# Shaping an antibody Fv against a Chloroflexota hydrolase

The target, an SGNH/GDSL hydrolase family protein from Chloroflexota (possibly a single domain of it): MDKLAVLSVGDSTHLGFGKSRIYYAGMPSEKAFSIVQRKWEFPYQGFAWNLFYPKEQSKITIDGVNILVENVAPDEIRLRL

The starting antibody Fv: VH: QVQLQESGPGLVKPSETLSLTCTVSGFSVSKSSWHWVRQAPGKGLEWLGVIARSGKTDYNTPFTSRLTISVDTSKNQFSLKLSSVTAADTAVYYCARDDDTSFDHWGQGTLVTVSS VL: EIVLTQSPDFQSVTPKEKVTITCRASQSIIIFLHWYQQKPDQSPKLLIKHVKTLESGIPSRFSGSGSGTDFTLTINSLEAEDAATYYCQQNLRLPATFGQGTKLEIK

Folding the sequences together gives this model.
């Protein structure tokens, strides 16, 4: 049983202990969606990576975590972790 | 309900150390990152620094030699010490919680005046 | 350091009117832009996080938009209790920085 994450733009979910937090950043075009990976570990870790994926991509890997992309919409994304 | 409350002396002499404590209730101080922000009278907000869940700190550049932020988990508090103060350090000091997105809870603020 | 520049510094506004405040970042902050409201003699209050997500309890007349470097806070029918100073803030990179503030007063 995988974890379900339904993220509006700006919402986030944690990928697990010692892992990144990811945010839905919306769709920069009709053909792509954006996930921001952020690892908040001070003092050196205020950086974020803006990751772009084709809208049709159903599997992505972030910080070693495999993620199933079930649905992509401009204001919401549905993920299984 | 999460609440933050600043406490400490309201008057500090020049060259001495400003010392403030933020008491956290309704939430464990060990479970979040905690910030100090100040506001000089009539001015905008200035970020001072943060202490992360790991205990690591990062301070705004003008304060790196004078500022210490620390946590006391037994009292559920975090603290600010600012050494060698001048009149320019007169401000309202706020503590704030970082919920991993933004500063979602703030203390009421405490005015610290640096004067002889 | 990422500088946030708000516009205008001050605006006198009639109730029921639409108000727009802008915030410009000196480099891209993606979506890591937040808005705070500060009423006289009070601490700041989080209004909007990540550009457009309203914090719980914030009236729907408040909205946010933008991405990258250019961001806007909109109040879509100003009420008297909205007289305050508004700050944008970024936390993409440390040091966290605030805009200089926009003071709204009622005409």
């Amino acid at each position: 049983m995988d974890k379900l994450a339904v993220l509006s733009v700006g919402d986030s979910t944690h990928l697990g202990f010692g892992k990144s937090r990811i945010y839905y950043a919306g769709m920069p075009s009709e053909k792509a969606f954006s996930i921001v990976q952020r690892k908040w570990e001070f003092p050196y870790q205020g950086f974020a990576w803006n990751l772009f994926y084709p809208k049709e991509q159903s599997k992505i890997t972030i910080d070693g975590v495999n993620i199933l992309v079930e649905n992509v919409a401009p204001d919401e994304i549905r993920l299984r972790l | 309900q999460v609440q933050l409350q600043e406490s400490g002396p309201g008057l500090v002499k020049p060259s001495e150390t400003l010392s403030l404590t933020c008491t956290v209730s309704g939430f464990s101080v060990s479970k979040s990152s905690w910030h100090w922000v100040r506001q000089a009278p009539g001015k905008g907000l200035e970020w001072l620094g943060v202490i992360a869940r790991s205990g690591k700190t990062d301070y705004n550049t003008p304060f790196t030699s004078r500022l210490t932020i620390s946590v006391d988990t037994s009292k559920n508090q975090f603290s600010l010490k600012l050494s060698s103060v001048t009149a320019a350090d007169t401000a309202v000091y706020y503590c704030a919680r970082d919920d991993d997105t933004s500063f979602d809870h703030w203390g009421q603020g405490t005015l610290v005046t640096v004067s002889s | 350091e990422i500088v946030l520049t708000q516009s205008p510094d001050f605006q006198s506004v009639t109730p029921k009117e639409k108000v727009t405040i802008t915030c410009r970042a000196s480099q891209s902050i993606i979506i890591f832009l937040h808005w705070y409201q500060q009423k006289p003699d009070q601490s700041p209050k989080l209004l909007i996080k990540h550009v457009k997500t309203l914090e719980s309890g914030i009236p729907s007349r408040f909205s946010g938009s933008g991405s990258g470097t250019d961001f806007t806070l909109t109040i879509n029918s100003l009420e008297a209790e909205d007289a305050a100073t508004y700050y944008c803030q970024q936390n993409l990179r440390l040091p966290a920085t605030f805009g200089q503030g926009t003071k709204l007063e009622i005409k």

The site lay across the target's strands, which present small residues (G10, A25, V36, A48) among aromatics (Y23, W40) and arginines (R21, R38), and extended onto a loop carrying F42, P43, Y44 and Q45. At the outset, the light chain covered the strands while CDR-H2 met the loop.

Antibody residues are marked heavy or light, and are numbered sequentially along each chain. Each step mutated the best design so far, called the template. All structures and outcomes here came from computational prediction, and none was confirmed by experiment.

## The light chain and the strands

Step 1, light T53→V in CDR-L2, matched the template in silico. The threonine had hydrogen-bonded to the backbone of target V9, whereas valine, similar in shape but lacking the hydroxyl, rested against target G10. Heavy D58 also lost contact with target P43. The hydrogen bond appeared dispensable, but a tie left the template unchanged.

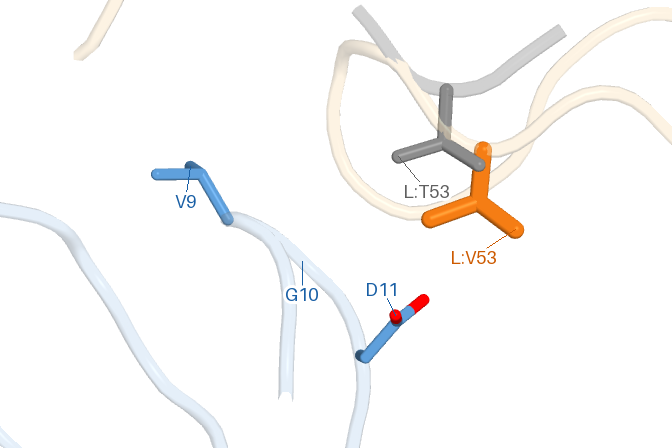
Light T53→V beside target V9, G10 and D11, with the old side chain in gray, the new one in orange and target residues in blue. Throughout, dashed lines are the polar contacts of just the one model drawn; a bond that most other predictions lack is treated as absent in the text.

Step 2 paired light F32→R + light L92→H and underperformed in silico. In CDR-L1, light F32 had lain against target Y23, V36 and R38, while in CDR-L3 the backbone of light L92 hydrogen-bonded to that same arginine. The variant could not be placed reliably. A positive charge next to target R38 is a plausible problem, though either mutation could be responsible.

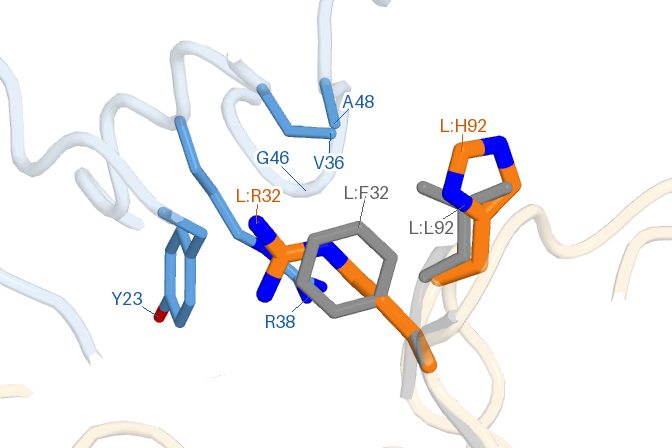
Light F32→R + light L92→H overlaid on the template's pose, with target Y23, V36, R38 and A48.

With light F32→E alone, step 3 underperformed badly in silico. Glutamate might seem a natural partner for target R38, but no dependable binding geometry emerged. Swapping a broad ring for a charge that is costly to bury probably spoiled the fit against target Y23 and V36.

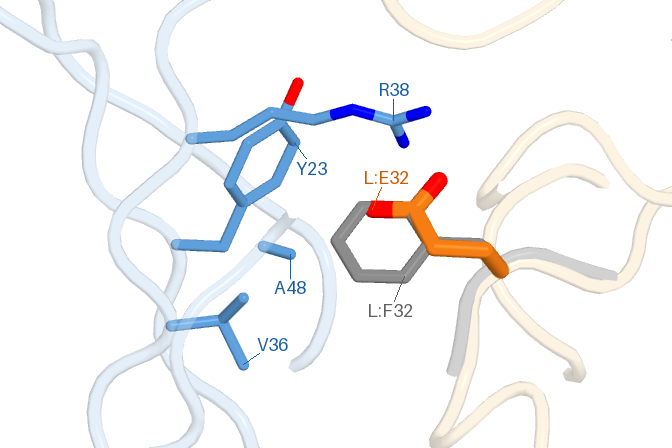
Light F32→E overlaid on the template's pose, among target Y23, V36, R38 and A48.

Step 4 combined heavy K56→D + light N91→F + light L92→H, and the result underperformed in silico. The CDR-H2 lysine had leaned on target F42 and P43, and both CDR-L3 residues had made backbone hydrogen bonds to target R38. With the new arrangement uncertain, the effect of reversing a charge could not be separated from that of adding rings.

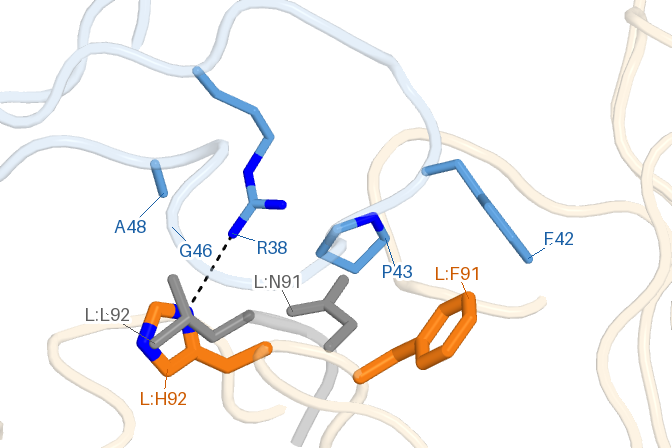
Light N91→F + light L92→H near target R38, F42, P43 and A48.

Light I30→F, in CDR-L1, underperformed in silico at step 5. Isoleucine had fitted against target V36 and N50, and the phenylalanine variant had no clear placement. A rigid ring may have been too bulky for a spot suited to an aliphatic side chain.

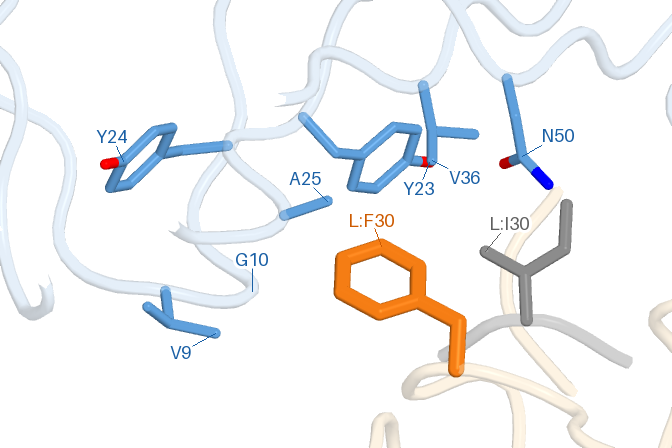
Light I30→F with target Y23, A25, V36 and N50.

Step 6, light K52→A in CDR-L2, made little difference in silico. Alanine gave up the lysine's salt bridge to target D75 and only grazed target V9, where lysine had packed. Salt bridges open to water often contribute little, which may have been the case here.

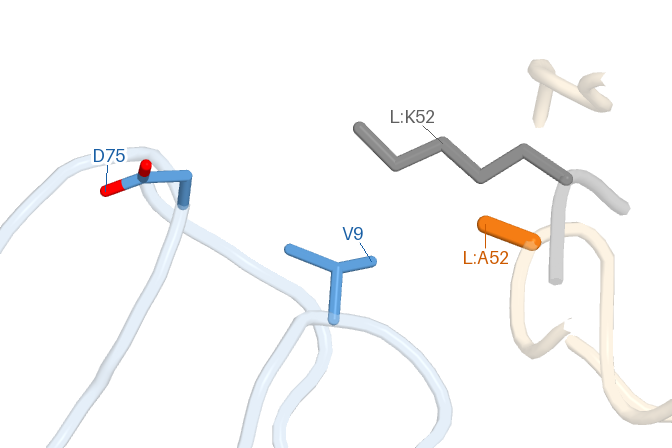
Light K52→A beside target V9 and D75.

In step 7, heavy D58→S + light T53→V ran level with the template in silico. Serine let go of target P43, and valine again traded the hydrogen bond to target V9 for contact with G10. Neither original interaction looked essential.

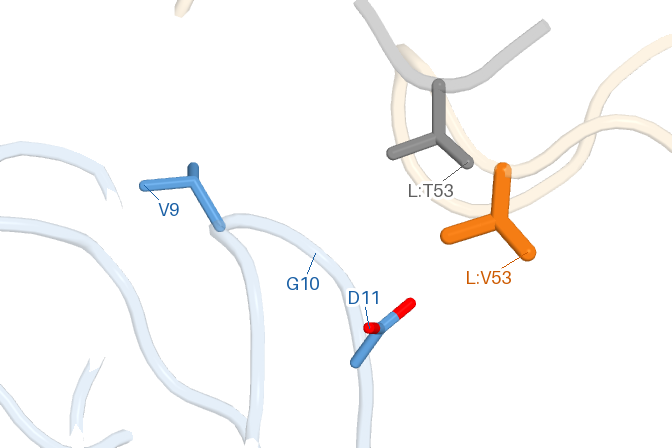
Light T53→V next to target V9, G10 and D11.

Step 8 made light F32→Y, which underperformed by a wide margin in silico. Tyrosine adds only a hydroxyl, yet the packing against target Y23, V36 and R38 gave way to an unresolved pose. The likely reading is that this niche had no room or no partner for a polar tip.

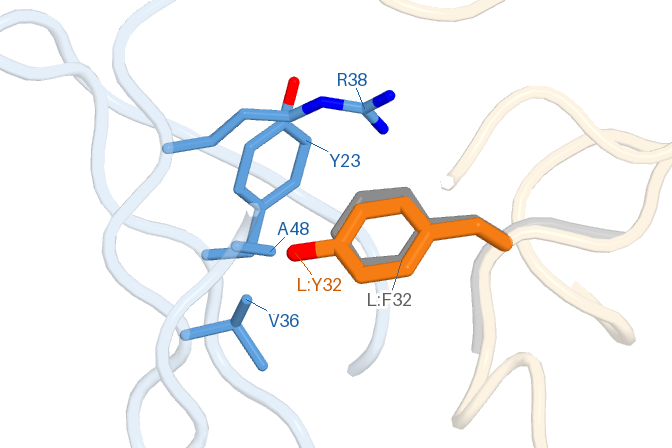
Light F32→Y superimposed on the template's pose, with target Y23, V36, R38 and A48.

## Around the heavy-chain loops and CDR-L3

Heavy T57→E, in CDR-H2, tied with the template in silico at step 9. Threonine had only brushed target P43, and glutamate found no lasting partner. Neighbouring heavy D58 slipped off that proline too, at no apparent cost.

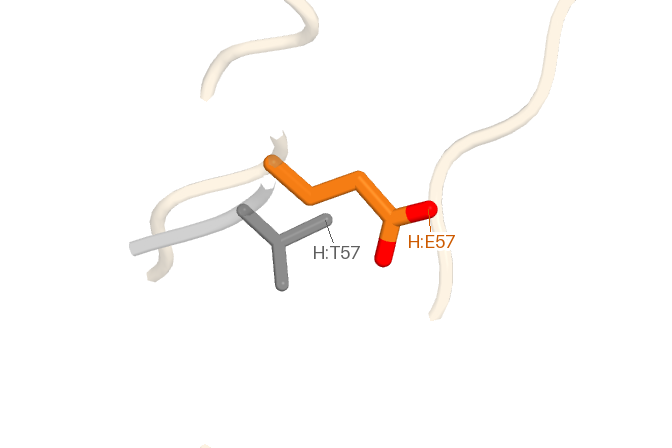
Heavy T57→E, with no target residue near enough to draw.

Step 10, light R93→T in CDR-L3, was also about neutral in silico. The arginine's faint contacts with target R38, G46 and F47 disappeared, the antibody shifted, and heavy D58 left target P43. The long, positive side chain seemed to have contributed little.

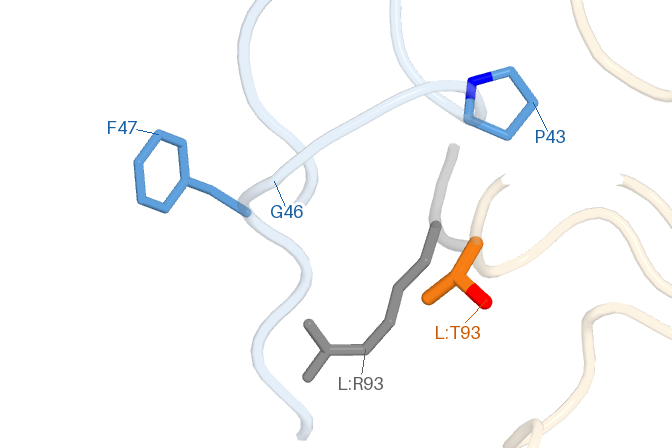
Light R93→T near target P43, G46 and F47.

Step 11 brought heavy D100→V + light K52→N and underperformed in silico. The CDR-H3 aspartate had sat just within reach of target R21 and Y23, the lysine had met target V9 and D75, and the variant's position was uncertain. Since alanine was tolerated at light 52, suspicion falls on removing a negative charge near an arginine, although neither mutation was tested alone.

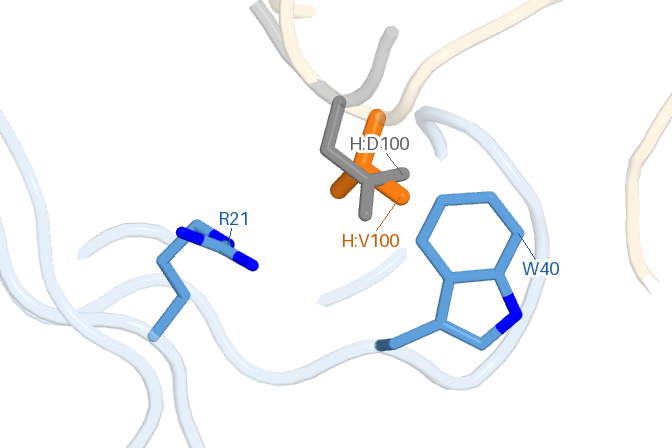
Heavy D100→V with target R21 and W40.

At step 12, light F32→L + light L92→D + light R93→W underperformed heavily in silico. All the original residues had been in reach of target R38, light R93 only marginally, and no trustworthy pose remained. Losing the ring against target Y23 and V36 would fit the earlier results at light 32, but the CDR-L3 mutations may have contributed.

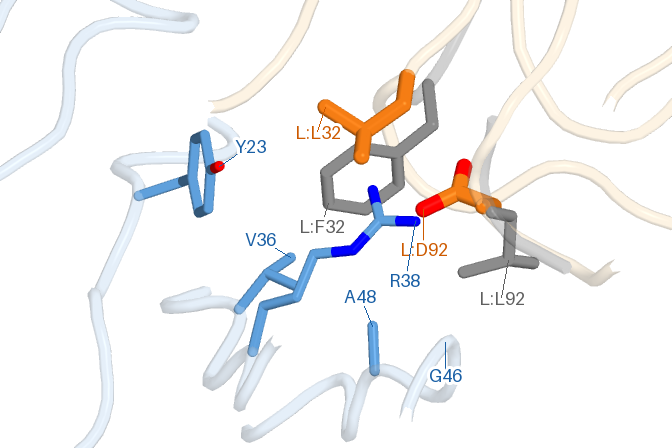
Light F32→L + light L92→D overlaid on the template's pose, with target Y23, V36, R38 and A48.

Step 13, heavy D98→S in CDR-H3, kept pace with the template in silico. The antibody moved, and a glancing contact with target W40 became one with P43. Heavy D100 gained packing and a hydrogen bond with target Y23, while heavy D58 lost target P43 and light L92 lost its bond to target R38. Gains and losses may have cancelled, and the starting design remained the template.

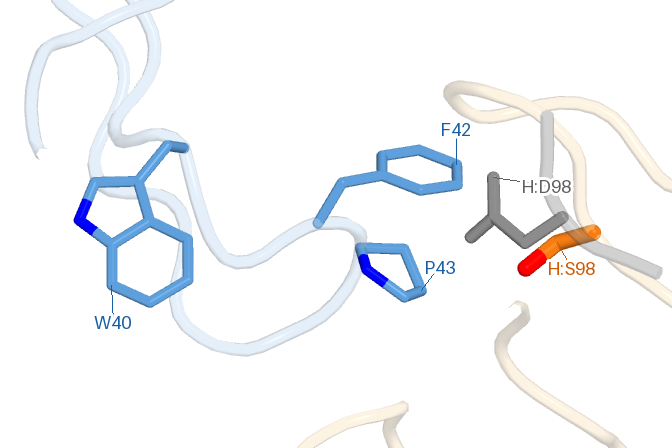
Heavy D98→S near target W40, F42 and P43.

## CDR-L1 and the patch around target Y23

Step 14 joined light I30→L + light I31→L + light T53→V and outperformed the template in silico. Light 30 moved from target V36 and N50 to A48. Light 31, previously against target A25 alone, now also reached Y23 and V36, and light V53 again exchanged target V9 for G10.

Because that valine had been neutral by itself, the leucines probably mattered, singly or together. Leucine branches farther from the backbone than isoleucine, which may have let it spread across this hydrophobic patch. All three mutations were carried forward.

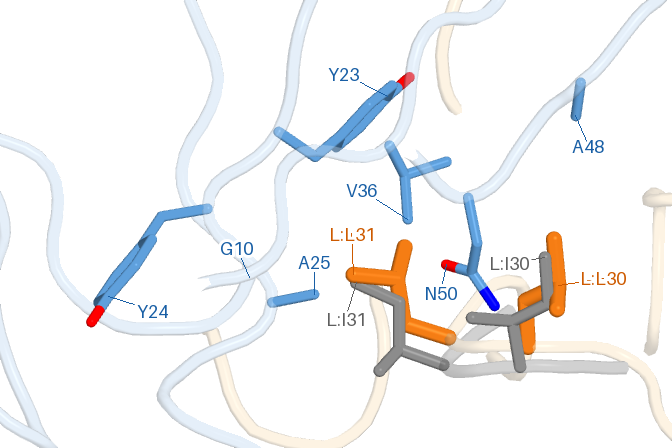
Light I30→L + light I31→L with target Y23, A25, V36, A48 and N50.

On this new template, light F32→H underperformed sharply in silico in step 15. The phenylalanine had been nestled among target Y23, V36, R38 and now A48, and histidine yielded no convincing placement. A smaller, more polar ring was apparently no substitute.

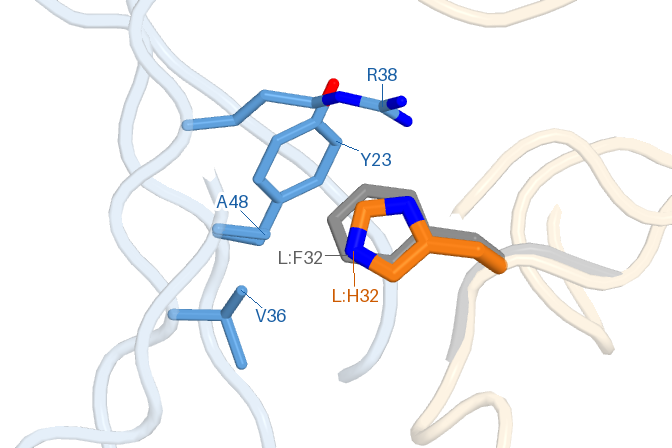
Light F32→H superimposed on the template's pose, among target Y23, V36, R38 and A48.

## CDR-L3 and the target's aromatic loop

Step 16, light L92→F, outperformed the template in silico. The backbone hydrogen bond to target R38 survived, and the ring added contact with target A48. Across the interface, heavy H35 in CDR-H1 gained a hydrogen bond to target Y44. Extra nonpolar coverage, that new bond or both could explain the gain, and the mutation was kept.

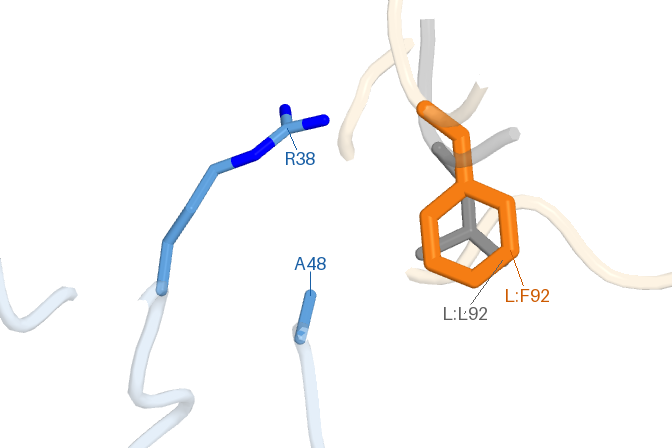
Light L92→F beside target R38 and A48.

Light N91→T + light R93→Q followed in step 17 and outperformed in silico, becoming the template. Light 91 exchanged its backbone bond to target R38 for packing against Y44, and light 93 moved its faint contact in the same direction. Heavy V50 and heavy D58 gained contact with target F42, and heavy D100 made a backbone hydrogen bond to target R38.

Meanwhile, heavy H35 lost its bond to target Y44, and light F92 lost both its bond to target R38 and its packing on A48. The benefit seems to have come from redistributing contacts across both chains, and cannot be assigned to either mutation alone.

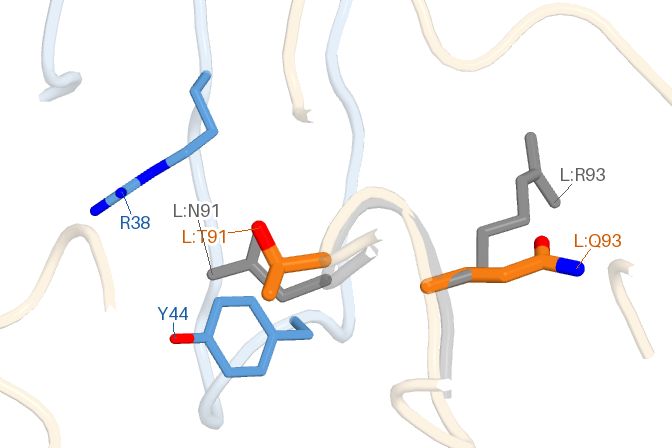
Light N91→T + light R93→Q with target R38 and Y44.

Step 18, heavy T101→V + light F92→S + light L94→F, underperformed severely in silico. Heavy 101, in CDR-H3, moved from target R21 to R38 and F42. Light 92 went from skimming target W40, Y44 and A48 to skimming R38, and light 94 left target F42, Y44 and Q45 for P43. As the antibody shifted, heavy H35 came away from target Y44, and heavy A52 and heavy K56 from target F42. A disrupted fit around the loop is the likely cause, though no single mutation can be blamed.

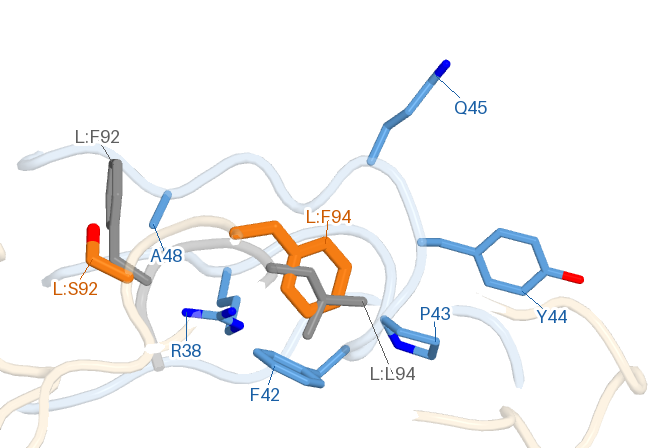
Light F92→S + light L94→F near target R38, F42, P43, Y44 and Q45.

## The whole interface

The best design was the one from step 17, which far outperformed the start in silico. Its mutations were all in the light chain, I30→L + I31→L + T53→V + N91→T + L92→F + R93→Q, and its interface was predicted with moderate confidence.

Its sequence: VH: QVQLQESGPGLVKPSETLSLTCTVSGFSVSKSSWHWVRQAPGKGLEWLGVIARSGKTDYNTPFTSRLTISVDTSKNQFSLKLSSVTAADTAVYYCARDDDTSFDHWGQGTLVTVSS VL: EIVLTQSPDFQSVTPKEKVTITCRASQSILLFLHWYQQKPDQSPKLLIKHVKVLESGIPSRFSGSGSGTDFTLTINSLEAEDAATYYCQQTFQLPATFGQGTKLEIK

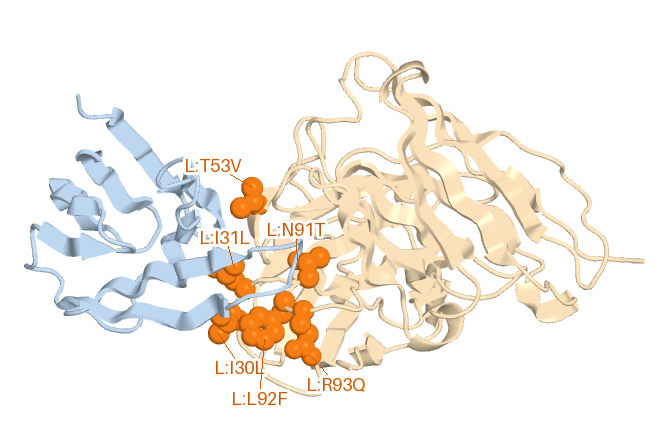
The final complex, with the target in pale blue, the antibody in pale orange and side chains that differ from the start as orange spheres.

On the target's strands, the predictions favor closely fitted nonpolar side chains. The clearest preference is phenylalanine at light 32, which ended up against target Y23, V36, R38, W40 and A48. Leucines at light 30 and 31 extended that coverage. Phenylalanine at light 92 helped when introduced, although its contacts later faded.

At the target's loop, they favor a cradle built from both chains. Compact heavy V50 and heavy A52 met target F42 and P43, while light T91, light L94, heavy H35, heavy D98 and heavy F103 surrounded target Y44. An acidic residue at heavy 100 also looks worth keeping, given its modelled salt bridges to target R21 and R38. These preferences rest mostly on contacts and combined mutations, so they are less certain.

The predictions argue against charged or polar replacements at light 32, even tyrosine, against phenylalanine at light 30, and against combinations that pull the heavy chain off target F42 and Y44. Light 52, 53 and 93 and heavy 57, 58 and 98 each tolerated a substitution in the starting design, though heavy 58 and 98 later formed hydrogen bonds to the loop and may no longer be so forgiving.